# Fitting an antibody to the polar flank of a PTS IIB subunit

A surface made largely of loops poses an awkward chemical problem: exposed backbone and polar side chains need partners when water is displaced, while the nonpolar patches between them need close packing. An antibody Fv faced such a surface on the PTS ascorbate transporter subunit IIB from an Actinomycetes bacterium. All structures and binding outcomes here were computed, and none was checked by experiment.

Target sequence: MRIYCVCGAGIGTSVILARNAQKVLSELGIAADVTAVAMANLGQLPAAQLILATKDVAEDLILTNSEIVVLKSALDLPELKNALTAALS

Starting Fv: VH: EVKLVESGGGLVKPGGSLKLSCAASGFSFSINHMSWIRQTPEKRLEWVATILAFSGKTYYPDSVKGRFTISKDNARNTLYLQMSSLRSGDTALYYCTRDLDYDTEERVWGQGTTVTVSS VL: DVLMTQTPLSLPVSLGDQASISCRSSQSLLTKIGVNVLEWYLQKPGQSPKLLIYKASNRLSGVPDRFSGSGSGTDFTLKISRVEAEDLGVYYCFQDLDNRPTFGSGTKLEIK

Modelled complex:
């Protein structure tokens, strides 16, 4: 399963989100390939099953053939855990 | 090998009902978006229904909305299309599709099952 | 919904000719991530449709390089540089904007 993380604040914030997502997925026992991606590079990459995106970029991600999980904050681990549990259970 | 096999087509009178099935194998069914697409006798391709893998959200064109219901049974690796209030314009070859192969970018199609709506 | 207008509806050719098929959409298929969500399919007699081109210009693996897709926004073209007998059939353009896909009406590529 392929998952991309995309944030409007740039690639550094996306890397933090990807790291936190991997931690949460490990706690849930779910195997996935989680990658931080800059918005500008998404069009060159293979499609992902899920995209974890902050709200500021989520509206621009229409038509990626992915389901989009919208987050208020890249840093909120409880929000992330709740969102991933809801999407993958 | 990815395989999609449709069944349940047949002859039905206007106003009638029919349930199509699509048996899937060779891929992870539960994580894939699935659709029904039909081909009319005039060879037009028309999308009919989509179900998303995770949310289970469904989409329909106005021409079938309220009459058709797509559903997924992940335990049985089977996609369904429940059709009701059938009209002559619903006569077509109905394809089941896996909407995207996440490695190859290819939509995968079955062979189709024929629905004929005739008095 | 997005209307897809294909021209011509019938394209008679001799083998070895260049062929060109146009597809026009009623709204832009260019997304903010720089992708045109436009595909080209070939349906040969007795077969299901087969993908040739995705994202307007990317050939699917195994598709000959005599096929090329171009265009952006609302105006797209499929070209076949030298038509072979295996290329005959009906070509469809396709879009999947907002999970409400539509097809063009088709272009029949046939021998003169």

Antibody residues carry HC or LC for the heavy or light chain and are numbered sequentially along each; unprefixed residues belong to the target. Initially, HC CDR2 gathered around the strand residue E67, HC CDR3 reached R2, A47 to Q49 and N65, and the light chain touched M39, L42, G43 and D60. Each variant was made from the running best and compared with it.

## HC A53S and HC S55E

Together, HC A53S and HC S55E were predicted to be severely damaging. HC A53 had hydrogen-bonded to E67 through its backbone, and HC S55 through both backbone and hydroxyl. The variant could not be placed reliably on the target. Putting a carboxylate beside E67 probably traded a hydrogen bond for repulsion, although neither replacement was tested alone.

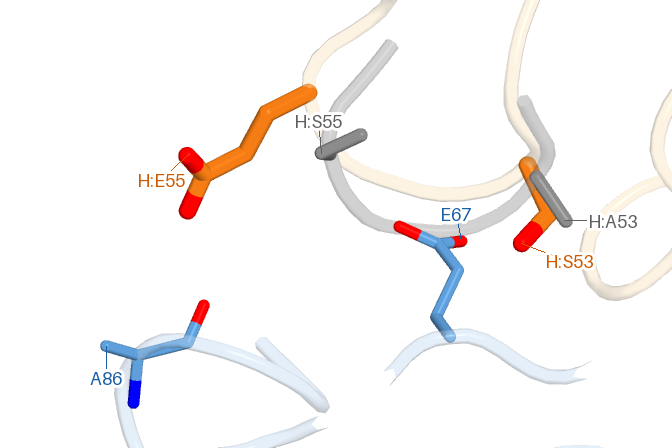
HC A53S and HC S55E are overlaid on the earlier pose near E67 and A86, with old side chains gray, new ones orange and target residues blue. These views use one predicted model apiece and draw its polar contacts as dashes; the description keeps to bonds found in a majority of the models.

## LC L97N

LC L97N, in CDR3, was predicted to be tolerated, with no real gain. The leucine had no persistent contact, and the asparagine only grazed I62 and T64. Neighboring LC D96 gained a backbone hydrogen bond to T64, but the starting design remained the running best.

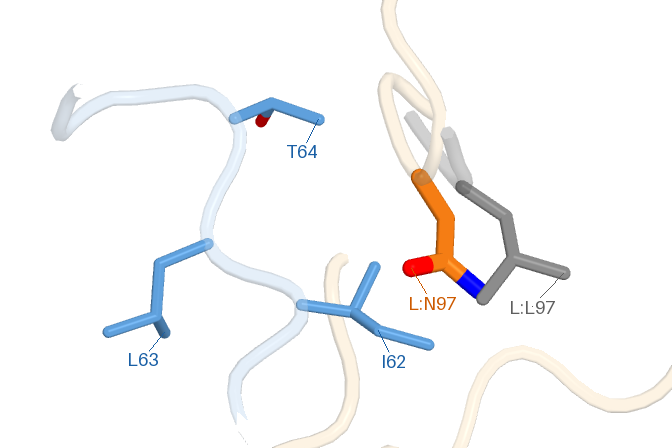
LC L97N is shown with I62, L63 and T64.

## HC F54H

By the model, HC F54H was much less likely to bind. The phenylalanine had lain against Q49, L50, E67 and L88, its backbone bonded to E67; with histidine, no dependable pose emerged. A smaller, more polar ring was presumably a poor match for the target's leucines.

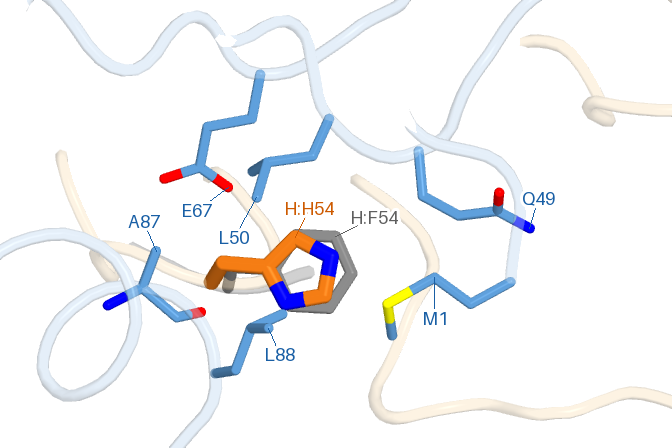
HC F54H is shown among M1, Q49, L50, E67, A87 and L88.

## HC L100H

HC L100H was expected to enhance affinity greatly and became the running best. Leucine had simply rested against N65. Histidine kept that contact, added a hydrogen bond to it and reached A47, while HC Y102 also settled against N65. The likely advantage was that an imidazole could both cover the amide and satisfy its polarity.

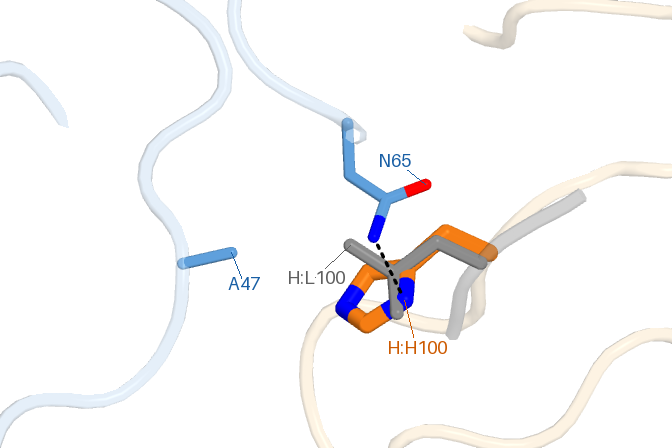
HC L100H is shown beside A47 and N65.

## HC I31D and HC D99L

The variant with HC I31D and HC D99L was predicted to bind far worse. Both positions stayed marginal, the first near Q49 and now M1, the second near N65. Elsewhere, HC A53 lost its backbone bond to E67 and HC Y102 its packing on N65. One or both replacements may have disturbed the loops that presented those residues.

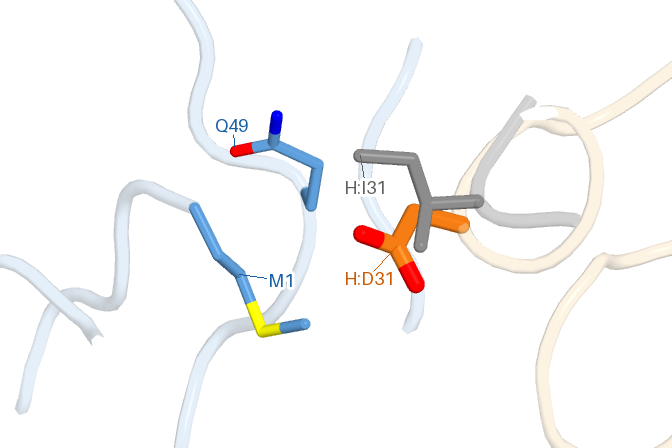
HC I31D is shown with M1 and Q49.

## LC L97Y

Predicted binding was essentially unchanged by LC L97Y. Tyrosine packed against I62, which leucine had only brushed in the running best, and the salt bridge from HC D103 to R2, seen in the starting design, reappeared. These contacts brought no clear benefit, and the replacement was not kept.

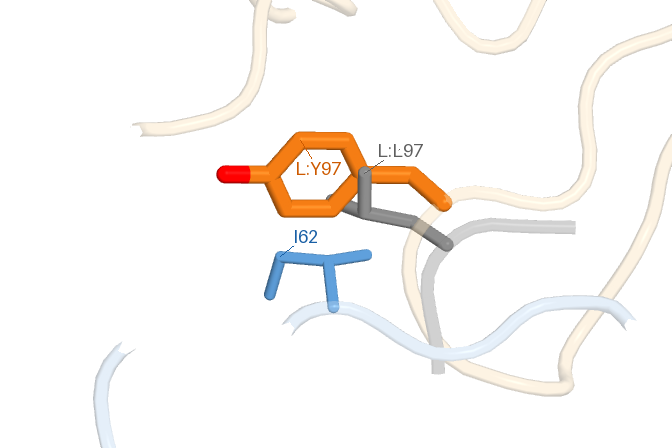
LC L97Y is shown next to I62.

## HC Y102N

A large reduction in affinity was expected from HC Y102N. Tyrosine had spread across A47, A48, Q49 and N65, with a hydrogen bond to the N65 backbone. Asparagine kept the main-chain bond to R2 and bonded to Q49, but gave up the rest. Added contacts from HC I31 to Q49 and HC D103 to R2 apparently could not make up for the missing ring.

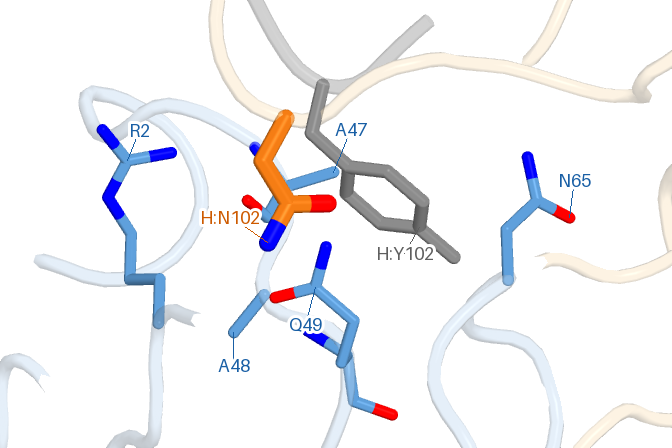
HC Y102N is shown with R2, A47, A48, Q49 and N65.

## HC F29L, LC D96H and LC L97Y

Combining HC F29L, LC D96H and LC L97Y was predicted to be advantageous, and all three were carried forward. Where LC D96 had packed against T64, histidine hydrogen-bonded to it through backbone and side chain. LC Y97 lay against I62 as LC T31 lost its packing there, and HC D103 again paired with R2. HC position 29 had no lasting target contact with either residue.

Since LC L97Y alone had been neutral, the T64 bonds offered a plausible explanation, but an indirect effect of HC F29L or a joint effect remained possible.

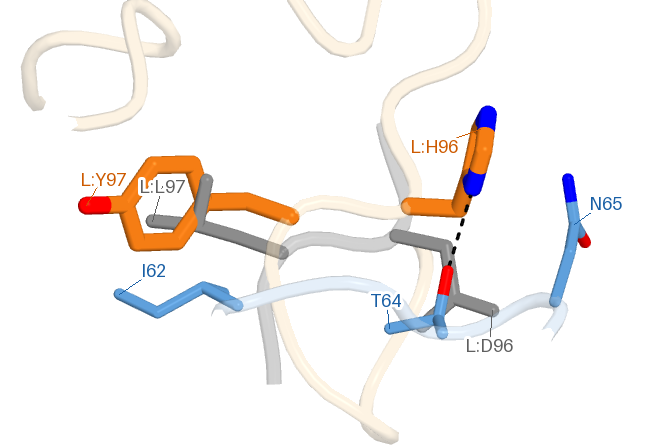
LC D96H and LC L97Y are shown with I62, T64 and N65.

## HC Y102S

HC Y102S left the antibody far less likely to bind, by the model. Serine retained the backbone bond to R2 and bonded to Q49, but of the tyrosine's packing only A47 remained. HC H100 also lost A47, and LC I33 lost G43. As with asparagine, a small polar group seemed unable to replace broad coverage.

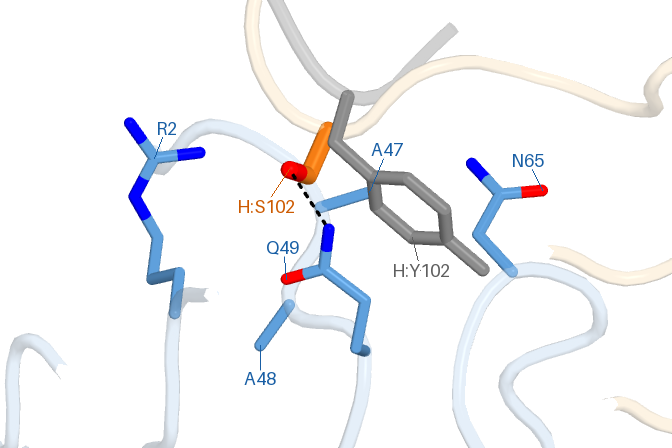
HC Y102S is shown against R2, A47, A48, Q49 and N65.

## HC A53H and HC F54I

The pair HC A53H and HC F54I was predicted to bind worse. Both backbone bonds to E67 survived, and the histidine added packing on Q49 and E67 and a bond to the Q49 backbone. Isoleucine kept L50 and E67 and reached A87, but lost the phenylalanine's contacts with Q49 and L88; LC I33 also left G43. A branched side chain may have fitted less well than a flat ring, though the histidine could have contributed too.

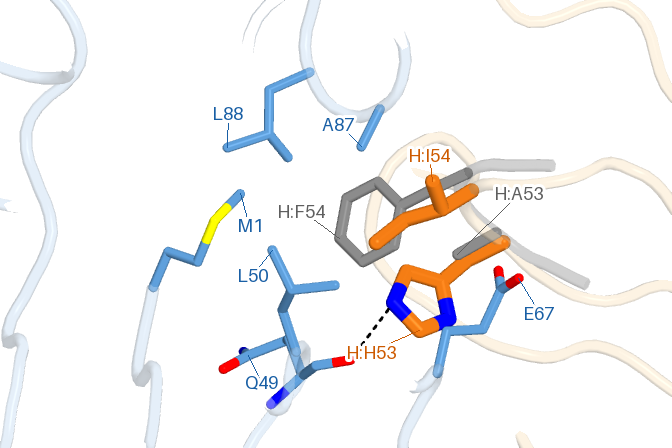
HC A53H and HC F54I are shown with M1, Q49, L50, E67, A87 and L88.

## HC I31F

The model treated HC I31F as tolerated, neither better nor worse. Isoleucine had skimmed M1 and Q49, whereas phenylalanine packed against M1. Covering the target's N-terminal residue seemed to be worth little, and isoleucine stayed.

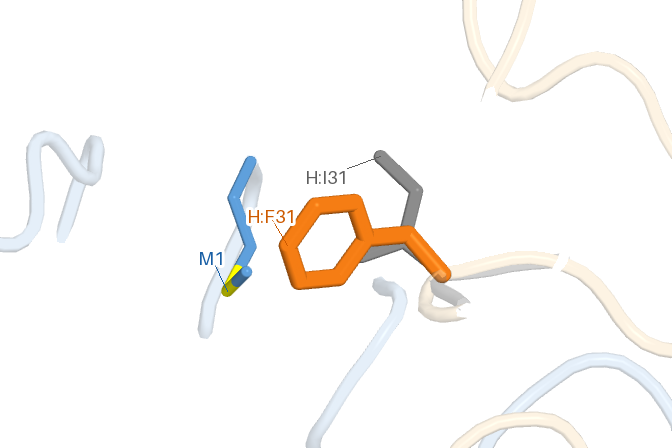
HC I31F is shown beside M1.

## LC T31N and LC K32S

With LC T31N and LC K32S, the Fv was predicted to bind better, making this the running best. Lysine had packed against D60 and formed a salt bridge with it; serine instead lay against L61 and hydrogen-bonded to the I62 backbone. LC position 31 remained peripheral, brushing L63 as well as I62.

The gain came despite lost contacts from HC H100 to A47, LC I33 to M39 and LC K55 to the G43 backbone. A short hydroxyl bonded to the main chain may have been worth more than a flexible, exposed ion pair, but the replacements were not separated.

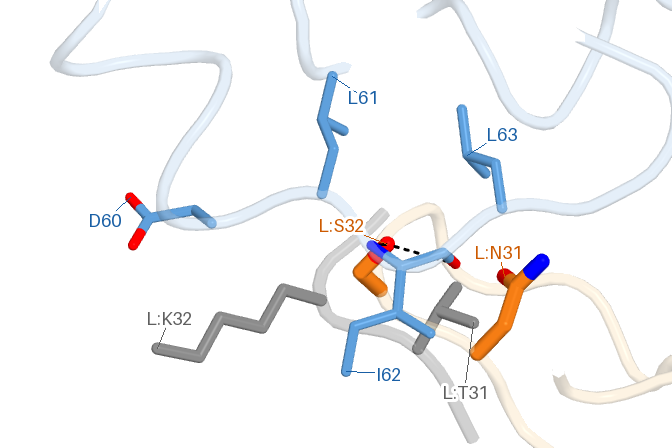
LC T31N and LC K32S are shown along D60, L61, I62 and L63.

## HC F54H, HC H100P and HC Y102S

HC F54H, HC H100P and HC Y102S were jointly predicted to be highly damaging, and the model found no convincing pose. The first and last had each been harmful alone. Proline also removed the imidazole that bonded to N65 and may have constrained CDR3, but its share could not be judged.

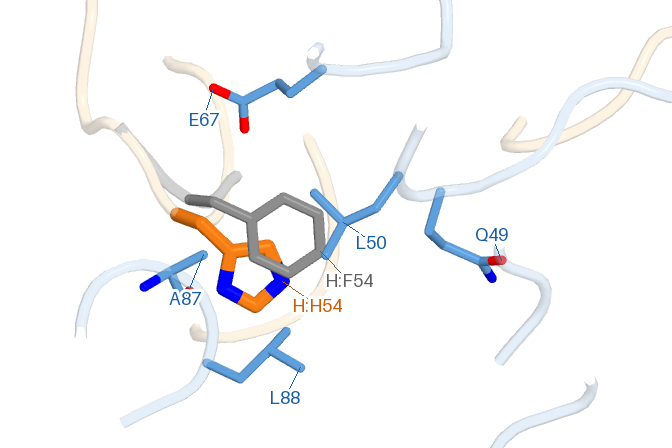
HC F54H is superimposed on the earlier pose with Q49, L50, E67, A87 and L88.

## HC H33T, HC L52N and LC S32L

Affinity was expected to fall sharply with HC H33T, HC L52N and LC S32L. HC H33 had packed against N65 and E67, HC L52 against E67, and LC S32 had bonded to the I62 backbone. The variant's placement was uncertain, so its contacts could not be read. Less packing around E67 and the loss of the serine hydroxyl were both plausible causes.

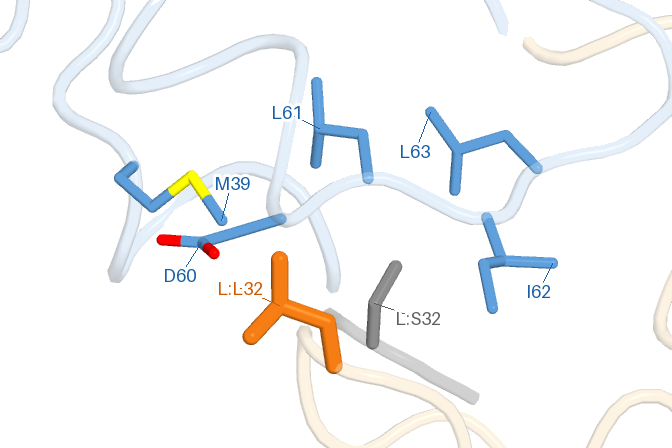
LC S32L is laid onto the earlier pose near M39, D60, L61, I62 and L63.

## HC L52V, HC F54Y and HC Y102F

The conservative set HC L52V, HC F54Y and HC Y102F was less likely to bind, by the model. Valine still touched E67, and HC Y54 kept the phenylalanine's contacts while adding A87. HC F102 preserved the packing but lacked the hydroxyl to bond with the N65 backbone. The bonds from HC H100 to N65 and HC A53 to E67 also disappeared. This suggested that the polar network mattered alongside packing, without implicating any single replacement.

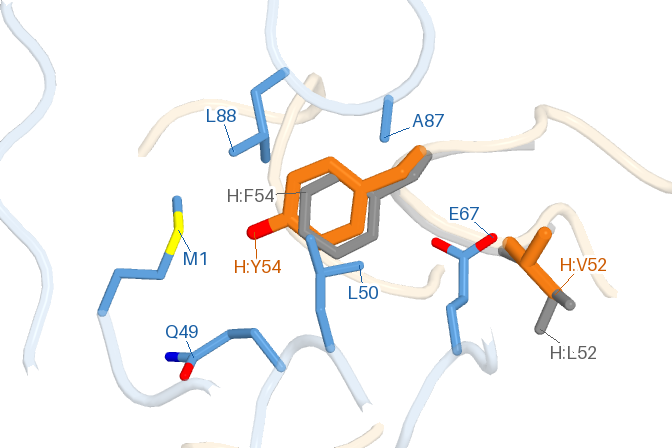
HC L52V and HC F54Y are shown with M1, Q49, L50, E67, A87 and L88.

## LC D98N

LC D98N was predicted to be tolerated, leaving binding about level. Aspartate had grazed I62 and T64, asparagine grazed only T64, and LC S32 gained packing on I62. The charge appeared unimportant here, and the running best stood.

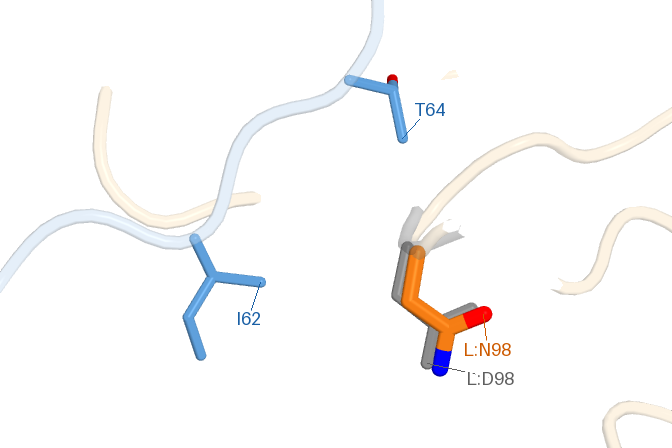
LC D98N is shown near I62 and T64.

## HC D103W and LC K55M

Much worse binding was predicted for HC D103W with LC K55M. The aspartate had paired with R2, and the lysine, in the running best, had bonded to the L45 backbone. Neither new side chain could reproduce its predecessor's interaction, and no trustworthy pose resulted. Either loss, or the bulk of tryptophan, could have been responsible.

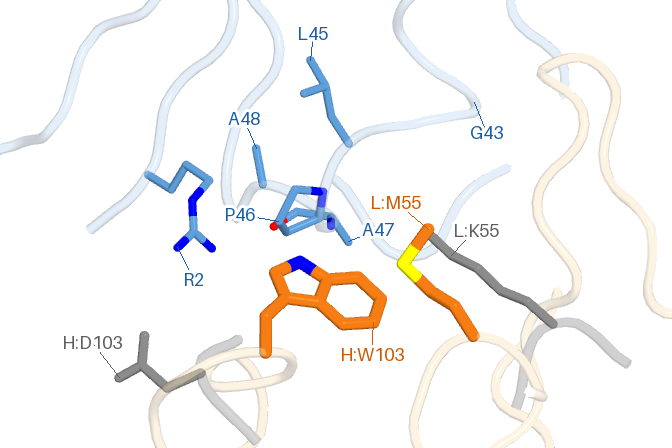
HC D103W and LC K55M are overlaid on the earlier pose with R2, G43, L45, P46, A47 and A48.

## HC Y102L

HC Y102L was expected to reduce affinity. Leucine packed against R2, A47, A48 and Q49, but lost the tyrosine's bond to R2 and all contact with N65; HC H100 lost its N65 bond too. The penalty was milder than those of asparagine or serine in earlier backgrounds, suggesting that nonpolar bulk did part of the tyrosine's job.

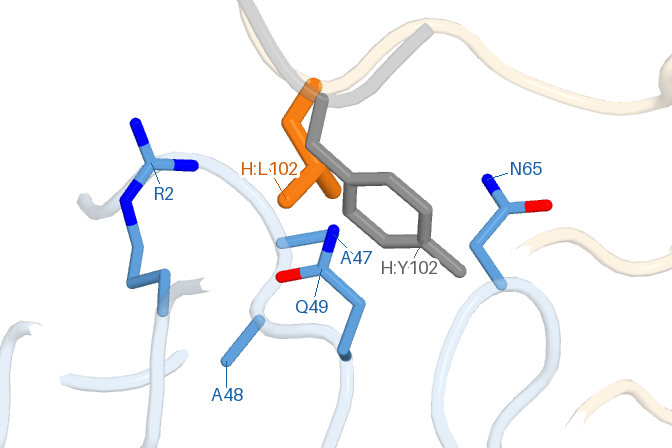
HC Y102L is shown with R2, A47, A48, Q49 and N65.

## What this target wants from a binder

The best design overall carried HC F29L and HC L100H with LC T31N, LC K32S, LC D96H and LC L97Y. Its interface was modelled with confidence, and it was predicted to bind far better than the starting Fv.

Final Fv: VH: EVKLVESGGGLVKPGGSLKLSCAASGFSLSINHMSWIRQTPEKRLEWVATILAFSGKTYYPDSVKGRFTISKDNARNTLYLQMSSLRSGDTALYYCTRDHDYDTEERVWGQGTTVTVSS VL: DVLMTQTPLSLPVSLGDQASISCRSSQSLLNSIGVNVLEWYLQKPGQSPKLLIYKASNRLSGVPDRFSGSGSGTDFTLKISRVEAEDLGVYYCFQHYDNRPTFGSGTKLEIK

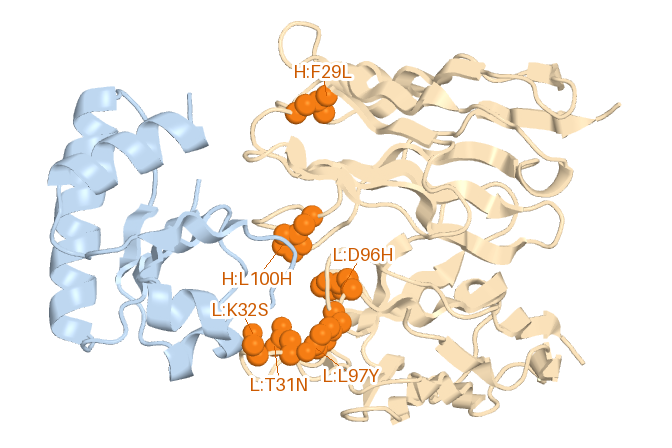
The final complex is shown with the target pale blue, the antibody pale orange and side chains differing from the start as orange spheres.

The predictions favored two aromatic anchors: phenylalanine at HC 54 against L50 and L88, and tyrosine at HC 102, covering A47 to Q49 and bonding to the N65 backbone. They also favored hydrogen-bonding partners along the loop from I62 to N65. Histidine at HC 100 had the clearest support; histidine at LC 96 and serine at LC 32 were favored only in combinations.

With less certainty about each residue, the model preferred keeping HC H33, HC L52, HC A53 and HC S55 around E67, an acid at HC 103 facing R2, and lysine at LC 55 near the L45 backbone. Extra peripheral packing from HC 31 or LC 97 offered little alone. The predictions argued against an acid beside E67, nonpolar replacements for the polar contacts, and above all smaller, polar side chains in place of either aromatic anchor.